# Mutating a nanobody against a Marinobacter PAS domain-containing protein

The target is a PAS domain-containing protein from Marinobacter.

Target sequence, possibly one domain of the protein: MQLLQQKDFKALVDNHPRAIMLSTTEPRIAYVNRMFRAVTGYQADEVLGEAPSLLSSGMHSSEFYQAMWDSIDHQGRWEGLIWNRRKNGETYPQWLTIYPVEHDDRRFYAGVFMDVGDITAGDERLASLAYYDPLTELPNRSLF

Starting nanobody, numbered sequentially along the chain: EVQLVESGGGLVQAGGSLRLSCVASGIDIGNNNMAWYRQPPGNERDWVATILRKSTAYADSVKGRFTVSRDNAKNTLYLQMNSLEPEDTATYYCWDGWNGIWGQGTLVTVSS

All structures and effects on binding described here come from computation, and none has been measured in an experiment.

## Trial 1: Gly97→His and Trp98→His

Making Gly97→His and Trp98→His together in the binder's CDR3 reduces predicted binding relative to the starting design, which is the initial baseline. Both original residues form backbone hydrogen bonds to target Ser53 and Ser142, and Trp98 lies against target Glu26, Pro27 and Ala51. The variant cannot be placed reliably on the target. Histidine adds bulk at 97 and offers less nonpolar surface at 98, so either change could be responsible.

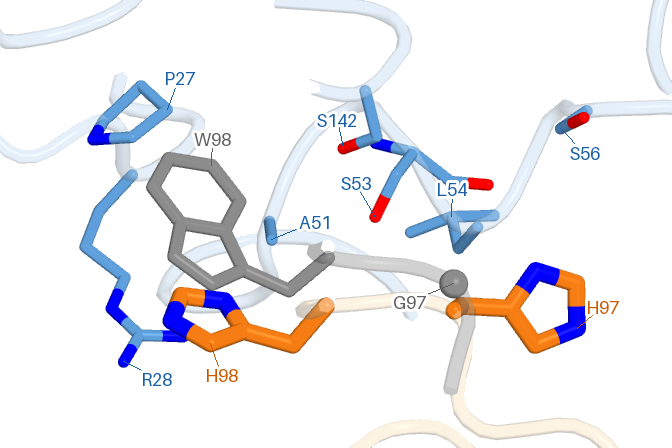
Gly97→His and Trp98→His, with old side chains in gray, new ones in orange, and target residues including Pro27, Ala51, Ser53 and Ser142 in blue. The close-ups each come from a single predicted structure, whose polar contacts are dashed; the description keeps to bonds found in a majority of the models.

## Trial 2: Gly97→Tyr and Ile101→Arg

With Gly97→Tyr and Ile101→Arg, both in CDR3, the nanobody is expected to be a weaker binder. Ile101 has no consistent contact in the baseline, whereas the Gly97 backbone bonds to target serines. The variant has no dependable binding geometry. An aromatic ring may obstruct that close backbone approach, though the new positive charge at 101 could also contribute.

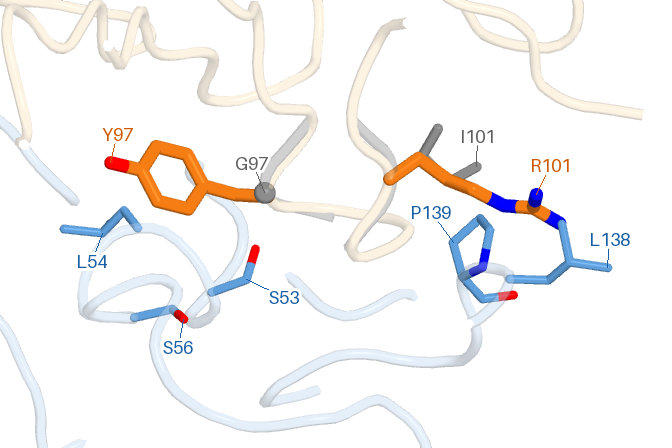
Gly97→Tyr and Ile101→Arg overlaid on the baseline pose, with target Ser53, Leu54, Ser56, Leu138 and Pro139.

## Trial 3: Gly100→Asn

The predicted effect of Gly100→Asn in CDR3 is negative. Gly100 sits at the edge of the interface, only grazing target Asn140 and Ser142. An amide could in principle hydrogen-bond to such polar neighbours, but the mutant's placement is too uncertain to show any new interaction. The faint original contacts do not explain the loss.

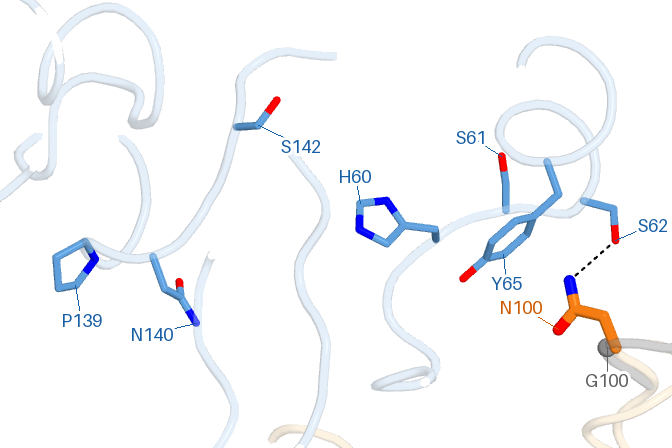
Gly100→Asn with target residues including Tyr65, Pro139, Asn140 and Ser142.

## Trial 4: Gly97→Leu

When Gly97→Leu is made alone, the modelled interaction gets weaker. The baseline's backbone hydrogen bonds from this position to target Ser53 and Ser142 give way to a poorly defined complex. This time the cost belongs to position 97 itself. Glycine takes up little room and allows unusual backbone angles, and CDR3 may need either property to reach the target.

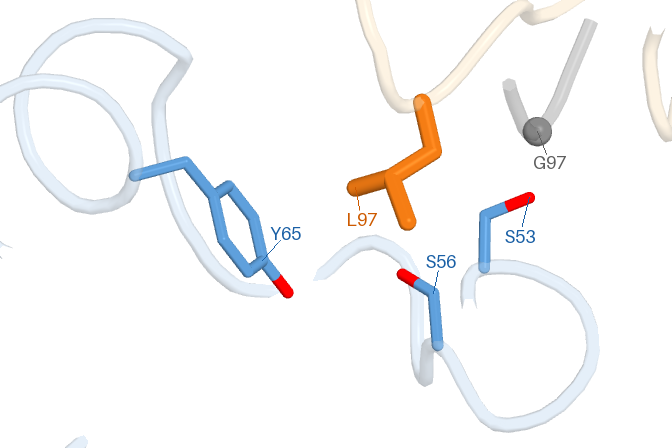
Gly97→Leu with target Ser53, Ser56 and Tyr65.

## Trial 5: Leu52→Tyr and Gly97→Gln

This trial pairs Leu52→Tyr in CDR2 with Gly97→Gln in CDR3, and predicted binding is reduced. In the baseline, Leu52 rests against target Tyr42 and Glu50 while Gly97 supplies its backbone bonds. No trustworthy arrangement emerges for the variant. Both mutations add volume at existing contacts, so crowding is plausible, but their effects cannot be separated.

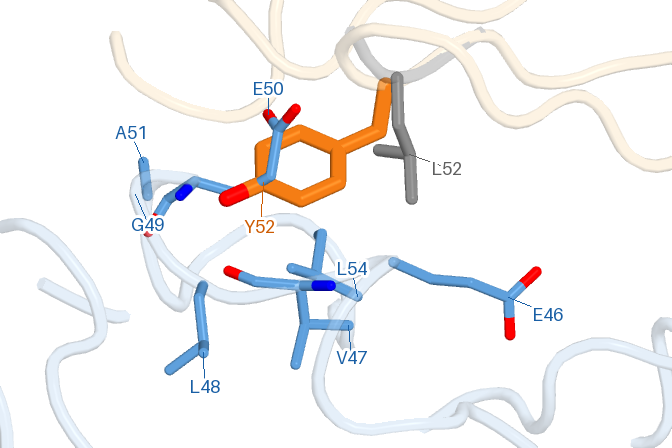
Leu52→Tyr superimposed on the baseline pose, with target residues including Glu46, Gly49, Glu50 and Leu54.

## Trial 6: Ser55→Thr and Asn99→Gly

Ser55→Thr in CDR2 and Asn99→Gly in CDR3 together have a negative predicted effect. Ser55 originally sits against target Glu46, and Asn99 just brushes target Asn140 and Ser142. The variant's contacts cannot be read with confidence. Threonine's extra methyl might fit poorly beside the glutamate, or another glycine might make CDR3 too flexible. The starting design remains the baseline.

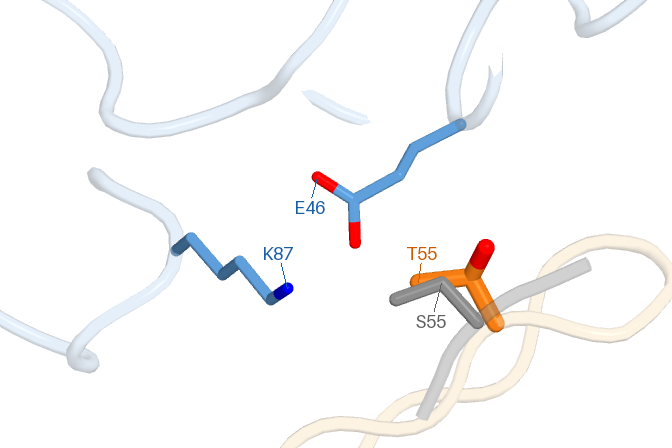
Ser55→Thr overlaid on the baseline pose, with target Glu46 and Lys87.

## Trial 7: Gly100→Glu

Gly100→Glu in CDR3 improves predicted binding. Where glycine only skims target Asn140 and Ser142, glutamate packs against target Ser53, and binder Trp95 gains a contact with that same serine. In exchange, hydrogen bonds are lost from the binder's Asn31 backbone to target Arg28, from binder Asn33 to target Ser53, and from binder Tyr37 to the backbone of target Ser57.

Since asparagine at 100 is unfavorable, simply adding a side chain is not enough. Glutamate's longer reach or its charge may make the difference. Glu100 is carried into the baseline.

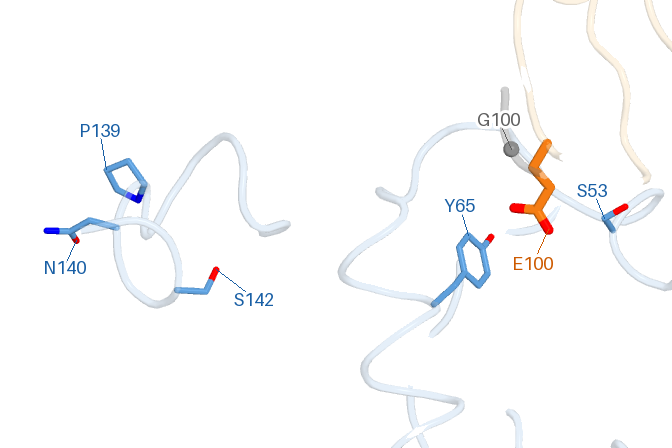
Gly100→Glu with target Ser53, Tyr65, Pro139, Asn140 and Ser142.

## Trial 8: Leu52→Phe

With Leu52→Phe in CDR2, the modelled interaction gets much weaker. Leucine lies against target Tyr42 and Glu50 in the starting complex, and the phenylalanine variant finds no well-defined position on the target. Both side chains are hydrophobic, which points to shape as the likely problem: a broad, rigid ring may not fit where a branched aliphatic group does.

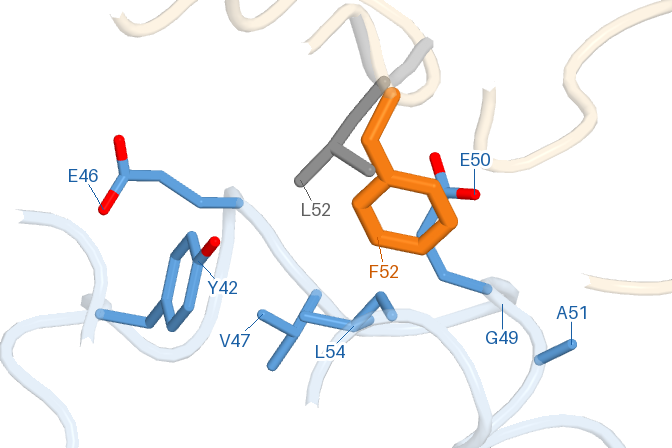
Leu52→Phe laid over the baseline pose, with target residues including Tyr42, Glu50 and Leu54.

## Trial 9: Ala57→Asp

The CDR2 mutation Ala57→Asp greatly reduces predicted binding. Alanine's methyl group rests on target Lys87. Aspartate might seem a natural salt-bridge partner, but the resulting complex is too uncertain to support that pairing. Much of a lysine side chain is hydrocarbon, and a small nonpolar neighbour may suit it better here than a carboxylate that must shed water.

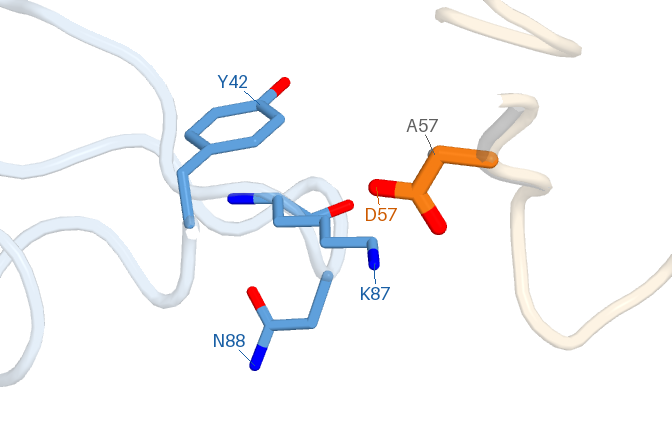
Ala57→Asp superimposed on the baseline pose, with target Tyr42, Lys87 and Asn88.

## Trial 10: Thr50→Asp

A nanobody carrying Thr50→Asp in CDR2 is expected to be a far weaker binder. Thr50 makes only glancing contact with target Arg85, and despite the complementary charge, the aspartate variant has no reliable bound arrangement. That light contact does not account for so large a loss. Threonine's preference for β-strand structure may help support the binder's own surface.

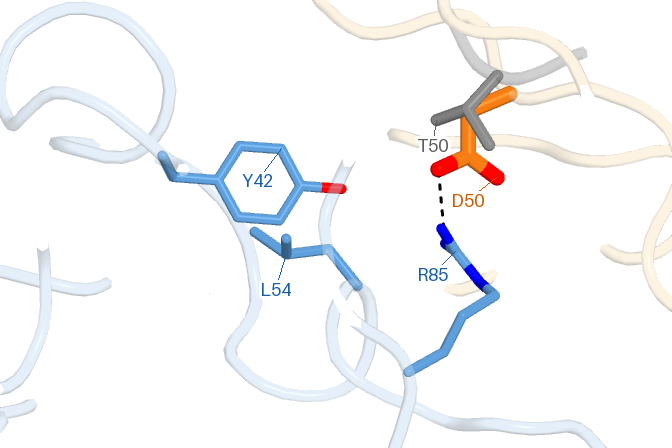
Thr50→Asp with target Tyr42, Leu54 and Arg85.

## Trial 11: Ala57→Ser

For Ala57→Ser in CDR2, the predicted effect is strongly negative. Serine adds only a hydroxyl to the side chain that meets target Lys87, yet the binder can no longer be positioned with confidence. Together with the aspartate result, this suggests that charge alone is not the issue. The site appears to resist added polarity, added size or both.

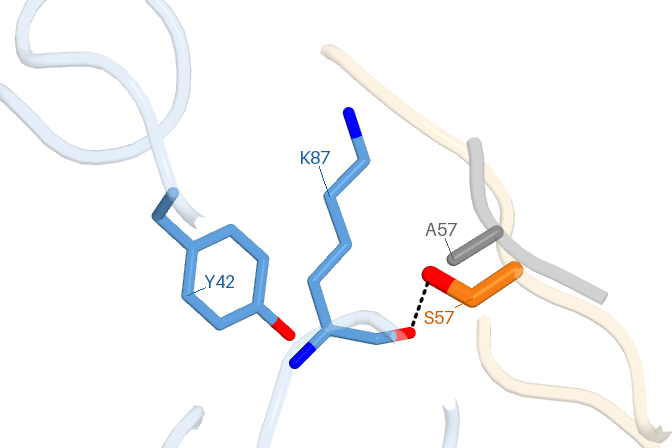
Ala57→Ser with target Tyr42 and Lys87.

## Trial 12: Asn31→Asp and Ser55→Asn

Combining Asn31→Asp in CDR1 with Ser55→Asn in CDR2 makes the modelled interaction much weaker. In the baseline, Asn31 lightly touches target Glu50, while Ser55 both packs against and hydrogen-bonds to target Glu46. The new contacts are unresolved. Asp31 could be repelled by target Glu50, and the larger Asn55 could spoil a bond suited to a short hydroxyl, but neither mutation is tested alone.

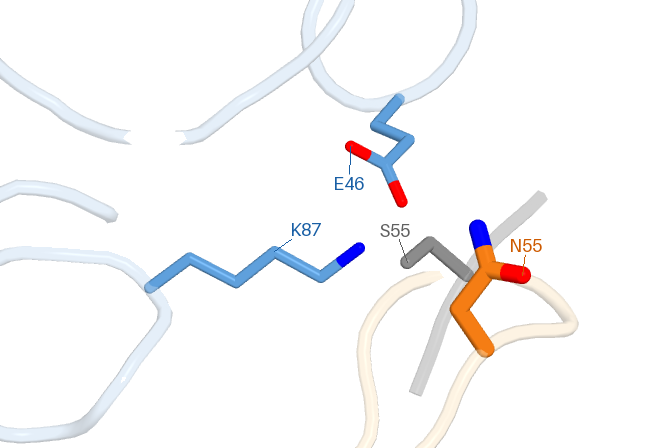
Ser55→Asn with target Glu46 and Lys87.

## Trial 13: Arg53→Tyr

After Arg53→Tyr in CDR2, predicted binding is sharply reduced. Binder Arg53 forms a salt bridge and a backbone hydrogen bond with target Glu50, and also bonds to the backbone of target Leu48 and Gly49. The tyrosine variant yields no convincing complex. Removing the positive charge could ease repulsion from nearby target Arg28, but arginine's charge pairing and hydrogen bonds along this target strand probably matter far more.

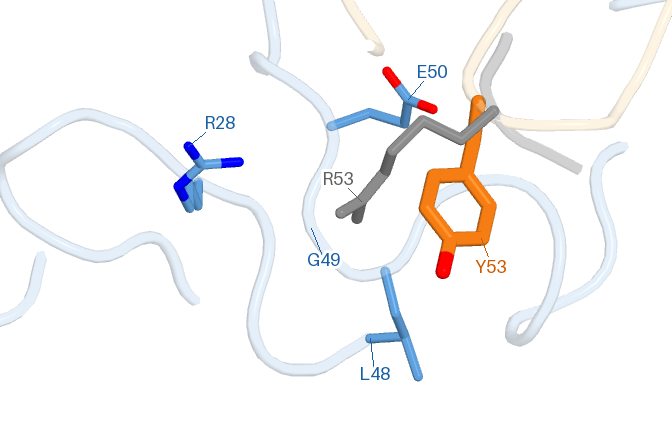
Arg53→Tyr overlaid on the baseline pose, with target Arg28, Leu48, Gly49 and Glu50.

## Trial 14: Thr56→Val

Thr56→Val in CDR2 has a large negative predicted effect. Threonine is only in marginal contact with target Lys87, and valine keeps almost the same shape while exchanging a hydroxyl for a methyl. Even so, the binding mode becomes uncertain. The target contacts leave this unexplained, although the hydroxyl may help CDR2 hold its conformation.

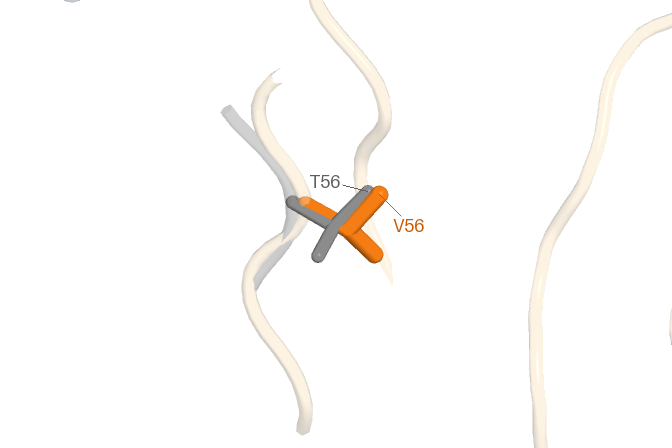
Thr56→Val laid over the baseline pose, with no target residue near enough to draw.

## Trial 15: Asn31→Ser

With Asn31→Ser in CDR1, the nanobody is expected to be a stronger binder. Serine, like asparagine before it, only grazes target Glu50. The gain appears elsewhere, as a hydrogen bond from the binder's framework Tyr37 to target Arg85. The smaller residue may let the nanobody settle differently, since its own contacts offer no explanation. Ser31 joins Glu100 in the baseline.

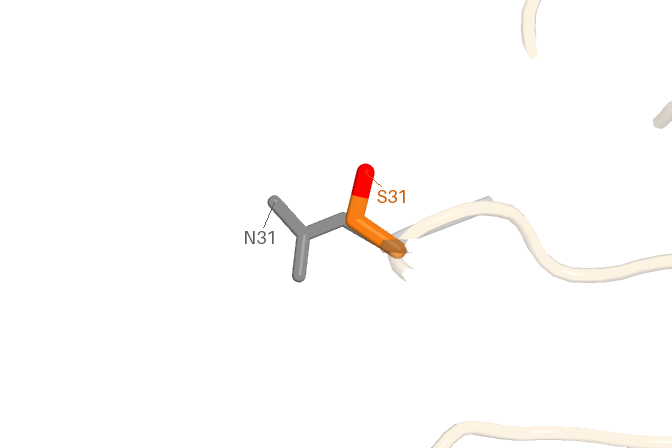
Asn31→Ser, with no target residue within drawing distance.

## Trial 16: Trp98→Leu and Ile101→Leu

When Trp98→Leu and Ile101→Leu are introduced in CDR3, the modelled interaction gets stronger. Leu98 keeps tryptophan's packing against target Pro27, Arg28 and Ala51 but no longer reaches target Glu26. Position 101 has no lasting target contact before or after. CDR1 meanwhile gains hydrogen bonds: the Ser31 backbone and Asn32 engage target Arg28, and the Asn33 backbone engages target Glu50.

A more compact hydrophobic residue at 98 may cover this patch while letting CDR1 approach, although an indirect contribution from Leu101 cannot be excluded. Both mutations enter the baseline.

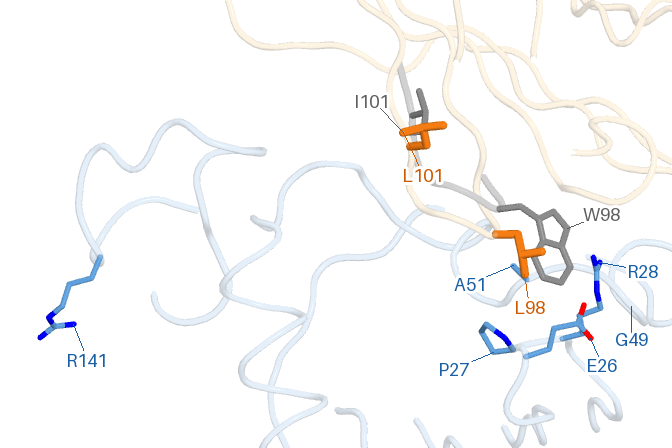
Trp98→Leu and Ile101→Leu with target residues including Glu26, Pro27, Arg28 and Ala51.

## Trial 17: Gly97→Asp

Gly97→Asp in CDR3 reduces predicted binding by a wide margin. In the baseline, the glycine backbone still hydrogen-bonds to target Ser53, whereas the aspartate variant has no clear docking position. Nonpolar leucine and charged aspartate are each unfavorable as single mutations, so limited space or backbone geometry is a likelier cause than side-chain polarity.

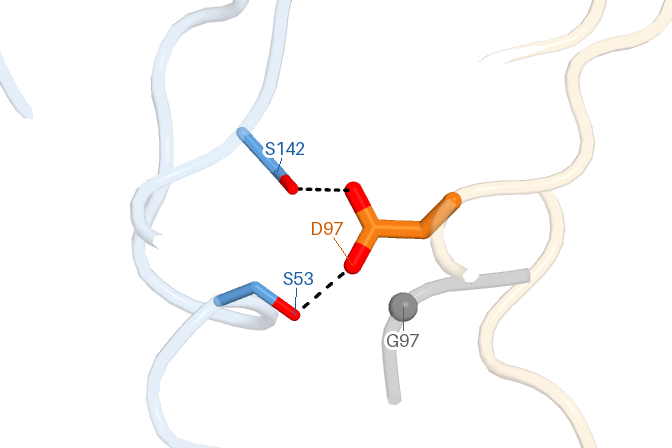
Gly97→Asp with target Ser53 and Ser142.

## Trial 18: Leu52→Phe

Leu52→Phe is now made on the baseline containing Ser31, Leu98, Glu100 and Leu101, and its predicted effect is strongly negative. Leu52 here nestles against target Tyr42, Glu50 and Leu54, and with phenylalanine the complex is again poorly determined. The same result in two backgrounds supports the idea that this site fits leucine too closely to accept an aromatic ring. Leu52 is retained.

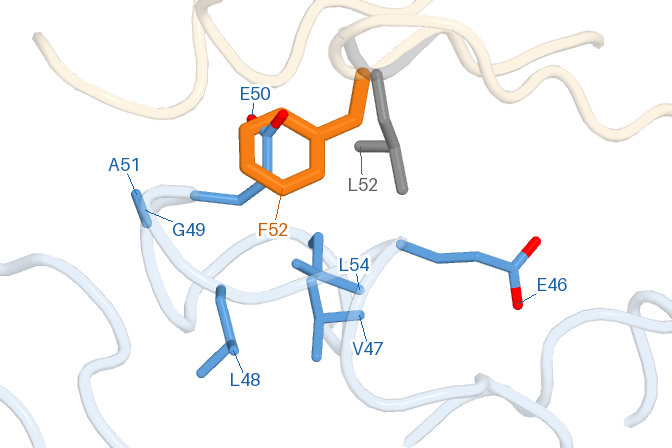
Leu52→Phe superimposed on the baseline pose, with target residues including Gly49, Glu50, Ala51 and Leu54.

## The final design

The best design is the one from trial 16, which carries Asn31→Ser, Trp98→Leu, Gly100→Glu and Ile101→Leu. Its predicted binding is greatly improved over the starting nanobody, and its interface is modelled with confidence.

Final sequence: EVQLVESGGGLVQAGGSLRLSCVASGIDIGSNNMAWYRQPPGNERDWVATILRKSTAYADSVKGRFTVSRDNAKNTLYLQMNSLEPEDTATYYCWDGLNELWGQGTLVTVSS

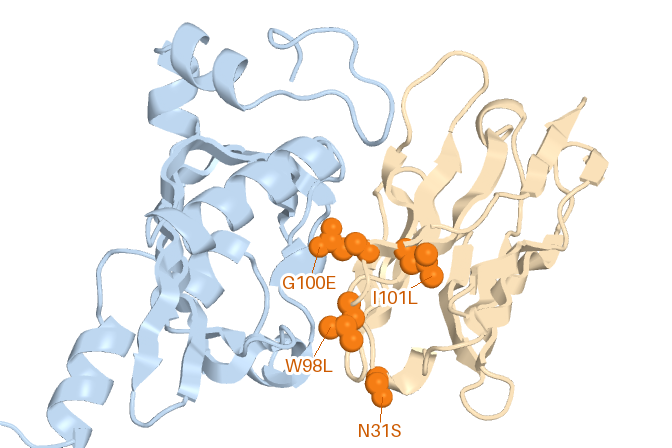
The whole final complex, with the target in pale blue, the binder in pale orange and side chains that differ from the start as orange spheres.

## What this target wants from a binder

The predictions favor a CDR2 that closely fits the target from Tyr42 to Leu54. On the binder, that means aliphatic Leu52 for packing, positive Arg53 for target Glu50 and the neighbouring backbone, and the small hydroxyl of Ser55 for target Glu46. Alanine at 57 and threonines at 50 and 56 are preferred despite their modest contacts. Framework Trp47, which no trial alters, covers target Arg85 and Gly89.

In CDR3, the favored pattern is glycine at 97, bonding through its backbone to target Ser53, with binder Trp95 against the same serine. Leu98, tested only alongside Leu101, provides compact hydrophobic packing on target Pro27, Arg28 and Ala51. Glutamate is favored at 100, although it is not among the main final contacts. In CDR1, the small polar residues Ser31, Asn32 and Asn33 supply hydrogen bonds to target Arg28, Glu50, Ala51 and Ser53.

The predictions argue against adding a side chain at binder position 97, aromatic rings at 52 or 53, polar replacements at 57 and asparagine at 100. They also disfavor aspartate at 50 or 57, even though a positive target residue lies near each.